# Shaping a nanobody to a helical face of a VapC toxin

A protein surface that mixes greasy and charged side chains makes competing demands: a binder must shield the first from water without stranding the second. The target here, a VapC toxin protein from a hydrothermal vent metagenome, offers such a site, where methionines and leucines lie among lysines and arginines on helices and adjoining loops.

Target sequence: MNDVVMLDTNICSYIMRGASQSLKSHLMNARQDSLCISSIVLAEIEYGVAKSPKHQQAVNAFLKMVNIAEFDYSAAKHYGEIRHLLTAQGNIIGSNDLLIAAHSRSYGAVLVTNSMKKFARVPGLQLENWVEPKFIS

Starting nanobody (VHH): QVQLQESGGGLVQAGGSLRLSCVASGRSVDEAKNVWFRQAPGKERKFVAAIILLFTEYAESVKGRFTISRDNAKNTVHLQMNSLKPEDTAVYYCHSVELKKGPEYWGKGTQVTVSS

Modelled complex:
Amino acid sequence: MNDVVMLDTNICSYIMRGASQSLKSHLMNARQDSLCISSIVLAEIEYGVAKSPKHQQAVNAFLKMVNIAEFDYSAAKHYGEIRHLLTAQGNIIGSNDLLIAAHSRSYGAVLVTNSMKKFARVPGLQLENWVEPKFIS
Amino acid sequence: QVQLQESGGGLVQAGGSLRLSCVASGRSVDEAKNVWFRQAPGKERKFVAAIILLFTEYAESVKGRFTISRDNAKNTVHLQMNSLKPEDTAVYYCHSVELKKGPEYWGKGTQVTVSS
């Protein structure tokens, strides 16, 4: 199975801190999953390192374990479509979140986030929350 | 290419301790999920313990007795085995798996024998 899984910045932070038993379960059960982050998420992580250089070592270890996807032309096309739609509906989300959502949708990836309600506004975006236990209503 | 080499096995009396080491080359131990498995004679290879980043997991039969750890400076994964029982007798294998798609690697194994 070669499904692409993209992580948002908060999920990356949970992983680097060793937080969440649900995250532990997903990571321990991953065997050939392709974990990926957008270059937009990388930019947010690098800002965190610039503010607090003591985190560099943890970031280096984490980045060895994930693929980095460059925000490209296809992602930019999805961005334009999503931004127009959400603006027209009065449902805009934050600038970086919008870029991340567009990137994940352009890949057909599952976006892993704990901000489910925010990203659920984006049509055609596949979402999972690895931080809380799965409760299906 | 990645190579894994186990050491630290041997013969020990029940209640004793051993510390296994798995030295990696060709890959940093902090960039993979590192796992210990064991295989008793005539049985299937079974999970013992795993470490990834700051997360660890143990088989129920070894919780509280075994501790997995990682020494990044020496590129080594350890398994500290305390309160050993005869049923812990097995060949112990270290195993390295990338979360990025790539090959798995196995060590050659080290024998642990616990006498009653």

Residues are numbered sequentially along each chain, without an antibody numbering scheme. Every mutation is made in the binder and compared with the baseline, the best design so far. All structures and binding effects are model predictions, and experiments might show otherwise.

## Round 1: Asp30Val

Asp30, in CDR1, forms a salt bridge with target Lys64. Predicted affinity after Asp30Val is reduced. The variant has no reliable bound arrangement to inspect, but valine cannot pair with a positive charge, which may explain the loss. The baseline stands.

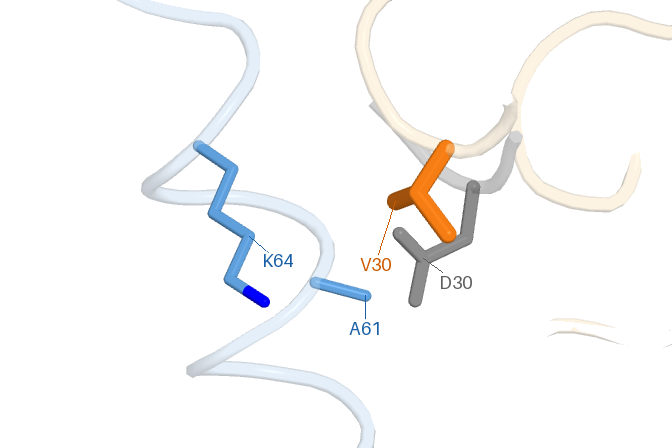
Asp30Val near target Ala61 and Lys64, with the old side chain gray, the new one orange and target residues blue. Here and below, any dashes link polar atoms that lie close in one sampled model; the description keeps to bonds found in a majority of the models.

## Round 2: Glu31Ile

The neighboring Glu31 rests against target Lys64. Glu31Ile appears strongly unfavorable to predicted binding and is dropped. The model cannot place this variant with confidence. A flexible acid plausibly suits a lysine's surroundings better than a branched hydrocarbon does.

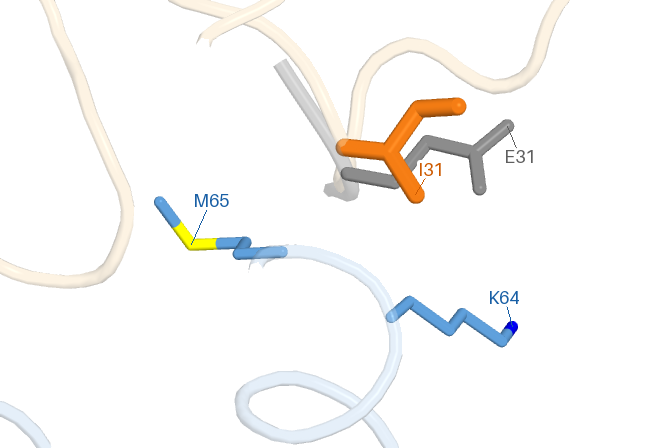
Glu31Ile with target Lys64 and Met65.

## Round 3: Leu54Val

Leu54, in CDR2, lies against target Gly18. The Leu54Val binder is predicted to bind about as strongly as the baseline and is not kept. Valine only grazes target Ile15 through Gly18. Binder Val97 and Glu104 pick up target Arg31, while binder Phe55 loses target Ala19. Leucine's extra bulk apparently contributes little.

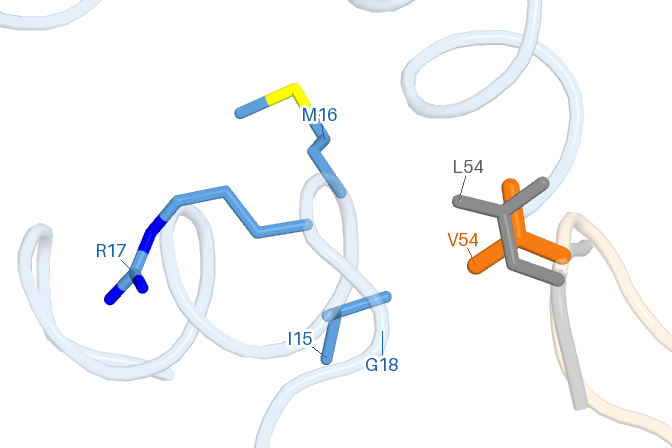
Leu54Val with target Ile15, Met16, Arg17 and Gly18.

## Round 4: Lys33Arg

Lys33, in CDR1, touches target Met28 and hydrogen bonds to its backbone. If we introduce Lys33Arg, the model predicts looser binding, so lysine stays. The variant's placement is uncertain. Arginine preserves the charge, but its broad, flat tip may fit poorly where lysine's compact amine reaches the backbone.

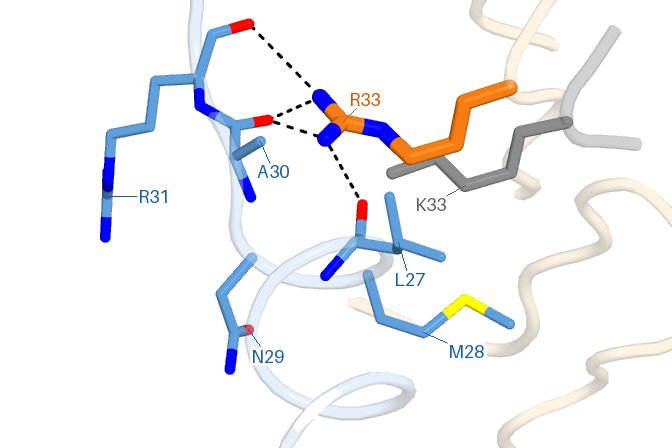
Lys33Arg with target Leu27 through Arg31.

## Round 5: Leu54Lys

Leu54 again starts from its contact with target Gly18. Computed affinity after Leu54Lys improves, and this design becomes the baseline. Lysine merely brushes target Met16, Arg17 and Gly18. Binder Lys100 trades a contact with target Asn67 for one with Lys64, and binder Phe55 loses target Ala19. These shifts do not clearly explain the gain, though a position at the rim may favor a water-compatible side chain over leucine or valine.

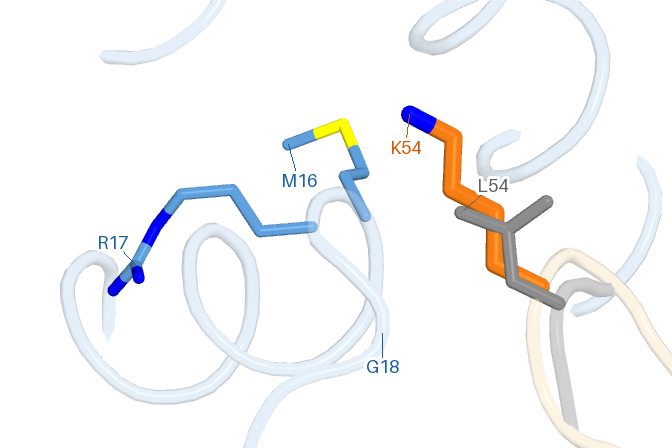
Leu54Lys with target Met16, Arg17 and Gly18.

## Round 6: Ala50Pro

Ala50, in CDR2, sits against target Met28. Ala50Pro seems unfavorable to modelled binding and is set aside. No dependable complex emerges. Proline removes a backbone hydrogen bond donor and restricts the chain, which could distort the surface that meets the methionine.

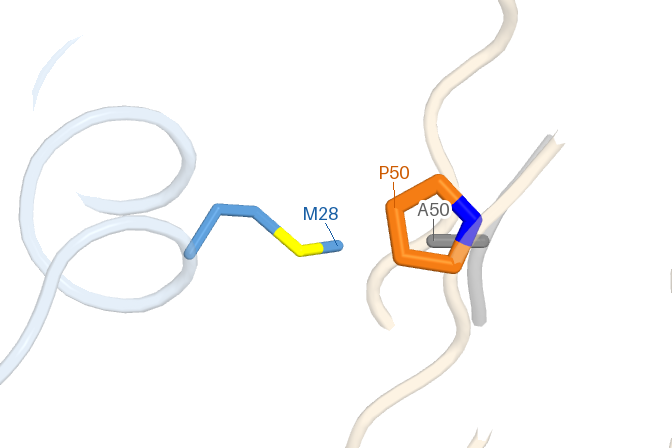
Ala50Pro with target Met28.

## Round 7: Phe55Val

The ring of Phe55, in CDR2, contacts target Ile15, Gly18, Lys24 and Leu27. The Phe55Val binder is predicted to bind far more weakly, leaving the baseline in place. Its position on the target is unresolved. Valine is probably too short to span this largely nonpolar patch.

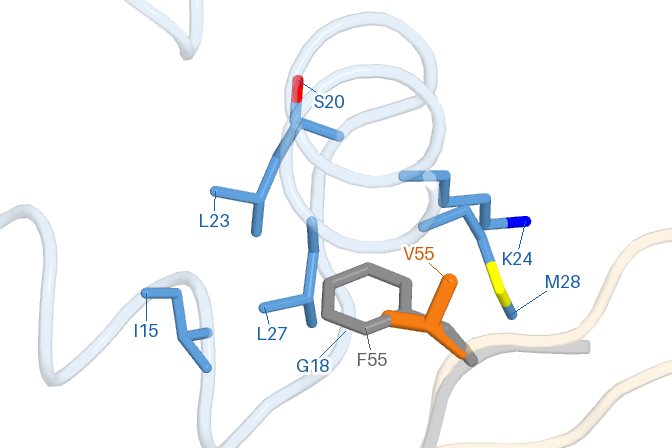
Phe55Val with target Ile15, Gly18, Lys24, Leu27 and their neighbors.

## Round 8: Leu53Lys

Leu53, in CDR2, nestles against target Ala61, Phe62 and Met65. With Leu53Lys, we see much looser predicted binding, and leucine is retained. The model finds no convincing fit. Burying a charge among these hydrophobic side chains is likely costly, in contrast to the same substitution at the more peripheral position 54.

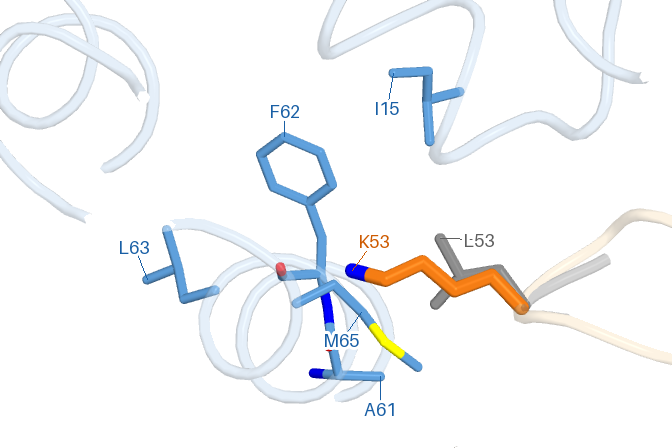
Leu53Lys laid onto the earlier design's pose, with target Ile15, Ala61, Phe62, Leu63 and Met65.

## Round 9: Ser28Pro

Ser28, in CDR1, makes no persistent contact with the target. Predicted affinity after Ser28Pro improves, and the mutation joins Leu54Lys in the baseline. Proline also stays clear of the target, although binder Phe55 regains target Ala19 and binder Lys100 regains target Asn67. The effect seems indirect, perhaps a stiffening of CDR1 in a useful shape.

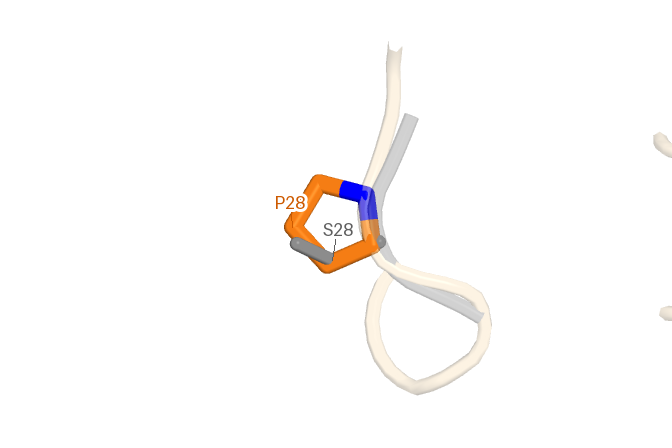
Ser28Pro, with no target residue close enough to be drawn.

## Round 10: Leu99Phe

Leu99, in CDR3, touches target Met65 and shares a backbone-to-backbone hydrogen bond with target Asp33. Leu99Phe appears strongly favorable to predicted binding and enters the baseline. Phenylalanine lies against both target Lys64 and Met65, and its backbone now bonds to target Gln32.

Binder Asp30 and Glu31 gain contact with target Ala61, and framework Asn72 reaches target Gln57. Binder Glu98 and Lys100 give up backbone hydrogen bonds to target Gln32, and Lys100 leaves target Lys64. The larger ring probably covers the methionine and the lysine's hydrocarbon stem more fully, reseating the binder.

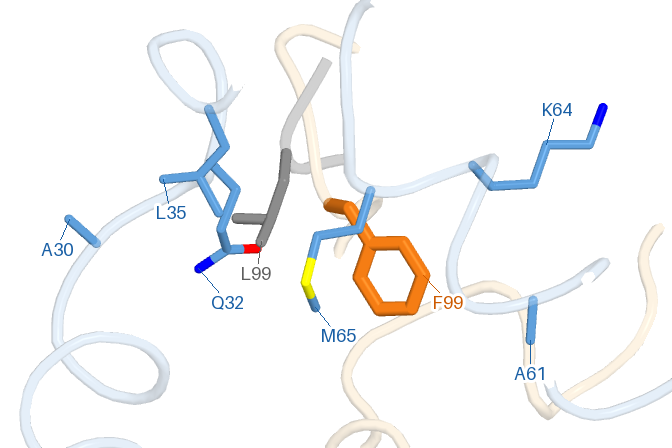
Leu99Phe with target Gln32, Lys64, Met65 and their neighbors.

## Round 11: Phe99Arg

Phe99 now contacts target Lys64 and Met65 and bonds to the backbone of target Gln32. The Phe99Arg binder is predicted to bind far more weakly, so phenylalanine stays. Arginine still touches target Met65 and hydrogen bonds to the backbones of target Ala30 and Asp33, but binder Asp30 and Glu31 lose target Ala61. The polar bonds apparently cannot replace the ring's packing, and a positive charge near target Lys64 may add a penalty.

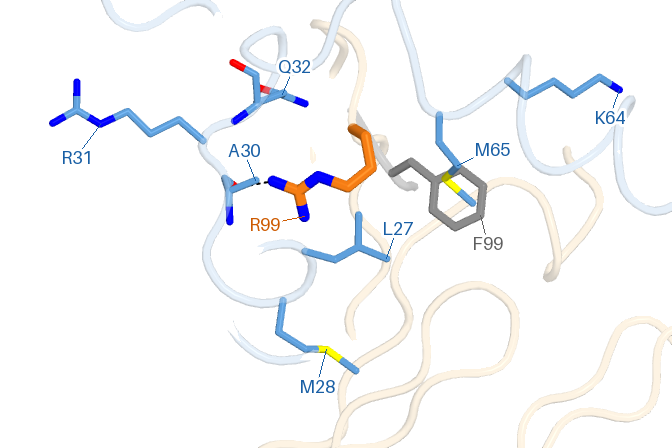
Phe99Arg with target Ala30, Gln32, Lys64, Met65 and their neighbors.

## Round 12: Gly102Asp

Gly102, in CDR3, hydrogen bonds through its backbone to target Arg31. Introducing Gly102Asp gives much looser computed binding, and the mutation is discarded. Aspartate forms no lasting target contact despite the nearby arginine. Binder Phe99 also loses its bond to target Gln32, and binder Lys100 leaves target Asp33. The loop may depend on glycine's small size or backbone freedom.

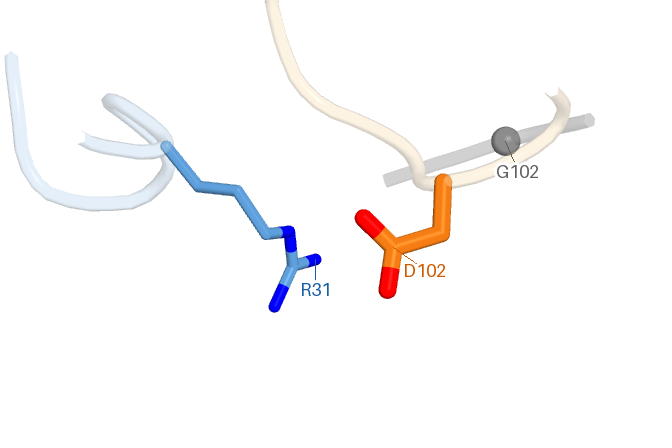
Gly102Asp with target Arg31.

## Round 13: Leu53Gly

Leu53 still meets target Ala61, Phe62 and Met65. Predicted affinity after Leu53Gly is reduced, and the baseline holds. Glycine has no stable contact with the target. Binder Asp30 recovers its salt bridge to target Lys64, but it and binder Glu31 lose target Ala61. Together with the lysine variant, this suggests that leaving the hydrophobic patch uncovered is costly, and pressing a charge into it more so.

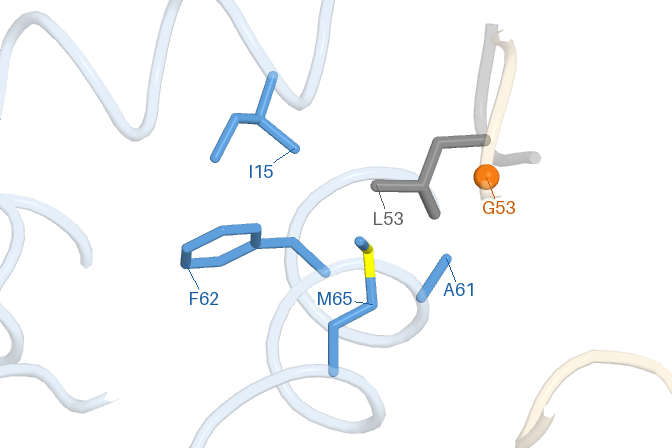
Leu53Gly with target Ile15, Ala61, Phe62 and Met65.

## Round 14: Ile52Gly

Ile52, in CDR2, bridges target Met28 and Met65. Ile52Gly seems strongly unfavorable to modelled binding and is not adopted. The bound arrangement becomes uncertain. Removing the side chain probably opens a gap between the methionines and may also loosen the loop.

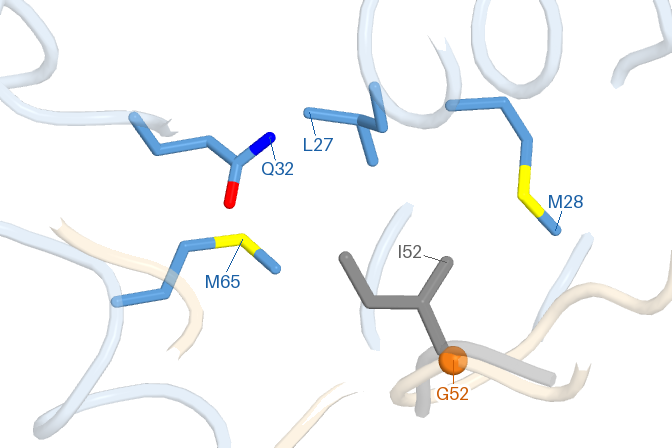
Ile52Gly laid onto the earlier design's pose, with target Leu27, Met28, Gln32 and Met65.

## Round 15: Phe55Met

In the current baseline, Phe55 contacts target Ile15, Gly18, Ala19, Leu23, Lys24 and Leu27. The Phe55Met binder is predicted to bind more weakly, so the ring stays. Of those partners, methionine keeps only Lys24 and Leu27, and binder Ile52 loses target Met65. A slender, flexible chain seems unable to cover the patch as a flat ring does.

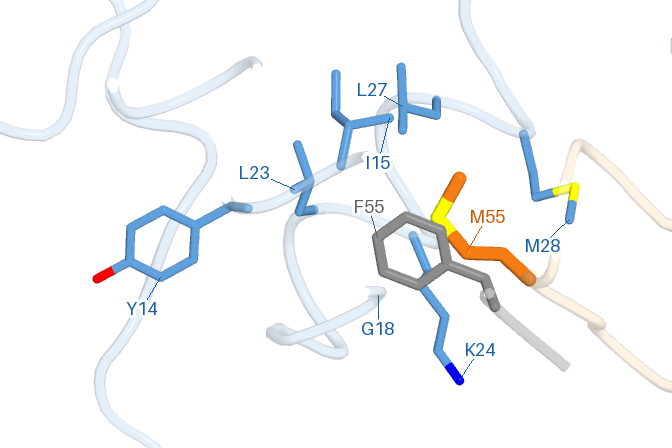
Phe55Met with target Ile15, Gly18, Leu23, Lys24, Leu27 and their neighbors.

## Round 16: Glu98Trp

Glu98, in CDR3, only skims target Arg31. If we introduce Glu98Trp, much looser binding is predicted, and the baseline is unchanged. The new residue's backbone bonds to target Gln32, while binder Phe99 loses its own bond there and binder Asn72 leaves target Gln57. The bulky indole may displace the loop, and losing a negative charge near the arginine could also matter.

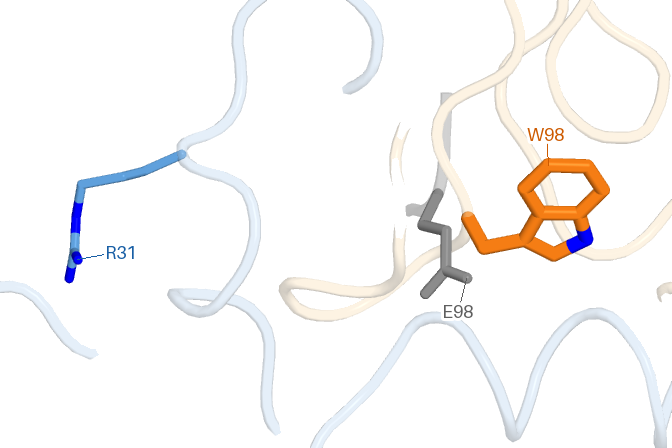
Glu98Trp with target Arg31.

## Round 17: Lys33Ile

Lys33 retains its hydrogen bond to the backbone of target Met28. Computed affinity after Lys33Ile falls sharply, so lysine remains. Isoleucine makes no sustained target contact, and binder Glu57 loses target Met28 as well. Since arginine also fell short, this position probably needs both lysine's reach and its compact hydrogen bond donor.

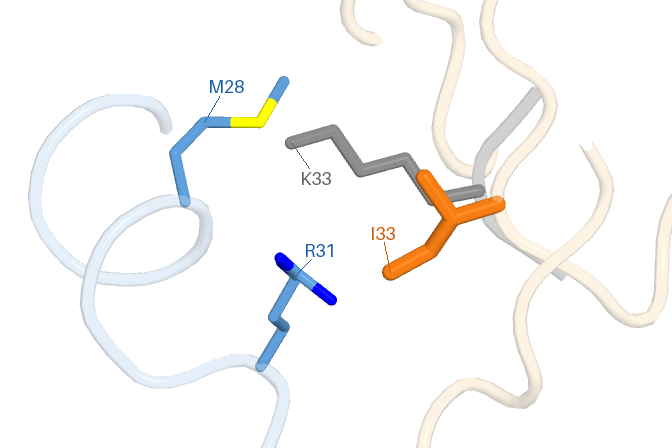
Lys33Ile with target Met28 and Arg31.

## Round 18: Phe55Leu

Phe55 spans the patch from target Ile15 to Leu27. Phe55Leu appears unfavorable to predicted binding and is not carried forward. Leucine reaches only target Gly18 and Lys24, and binder Ile52 again loses target Met65. Leucine and methionine both cost less than valine did in an earlier baseline, suggesting that size helps but hydrophobicity alone cannot replace the ring.

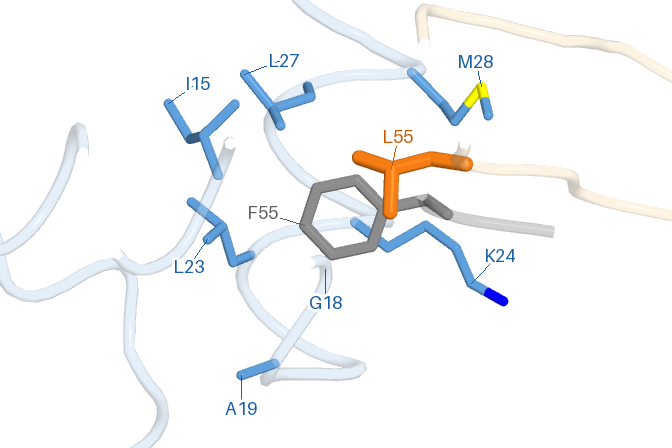
Phe55Leu with target Ile15, Gly18, Ala19, Leu23, Lys24, Leu27 and Met28.

## The resulting design

The best design is Ser28Pro + Leu54Lys + Leu99Phe. It is predicted to bind far better than the starting nanobody, and its interface is modelled with confidence.

Final sequence: QVQLQESGGGLVQAGGSLRLSCVASGRPVDEAKNVWFRQAPGKERKFVAAIILKFTEYAESVKGRFTISRDNAKNTVHLQMNSLKPEDTAVYYCHSVEFKKGPEYWGKGTQVTVSS

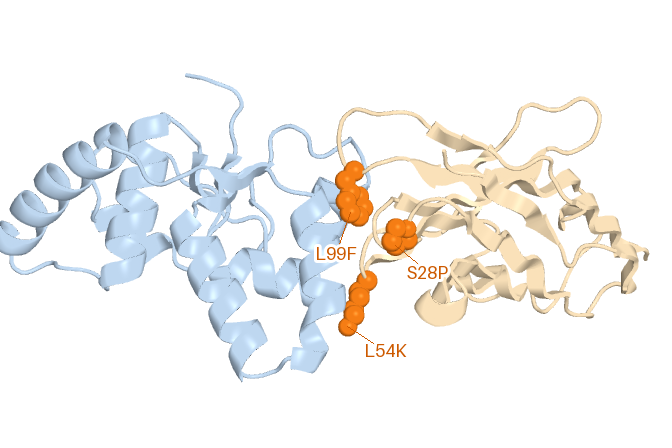
The whole final complex, with the target pale blue, the binder pale orange and side chains that differ from the start as orange spheres.

## What this target wants from a binder

The predictions favor a well-filled hydrophobic center. Binder Ile52 bridges target Met28 and Met65, Leu53 covers target Ala61, Phe62 and Met65, and Ala50 fits beside target Met28. Phenylalanine is preferred at binder position 55, over the patch around target Ile15 and Leu27, and at position 99, against target Lys64 and Met65.

Around that center, they favor precisely placed polar groups: binder Lys33 at the backbone of target Met28, acidic binder residues 30 and 31 near target Gln57, Ala61 and Lys64, and a CDR3 backbone, including Gly102, that bonds along target Arg31 to Asp33. Binder Glu57 and Glu104 form salt bridges with target Lys24 and Arg31, respectively, though neither was tested by mutation. Lysine at binder position 54 and proline at 28 help for less certain reasons.

The predictions argue against shrinking the hydrophobic anchors, putting positive charge at binder position 53 or 99, placing proline at 50, swapping the polar residues at 30, 31 or 33 for branched hydrocarbons, and crowding CDR3 at 98 or 102.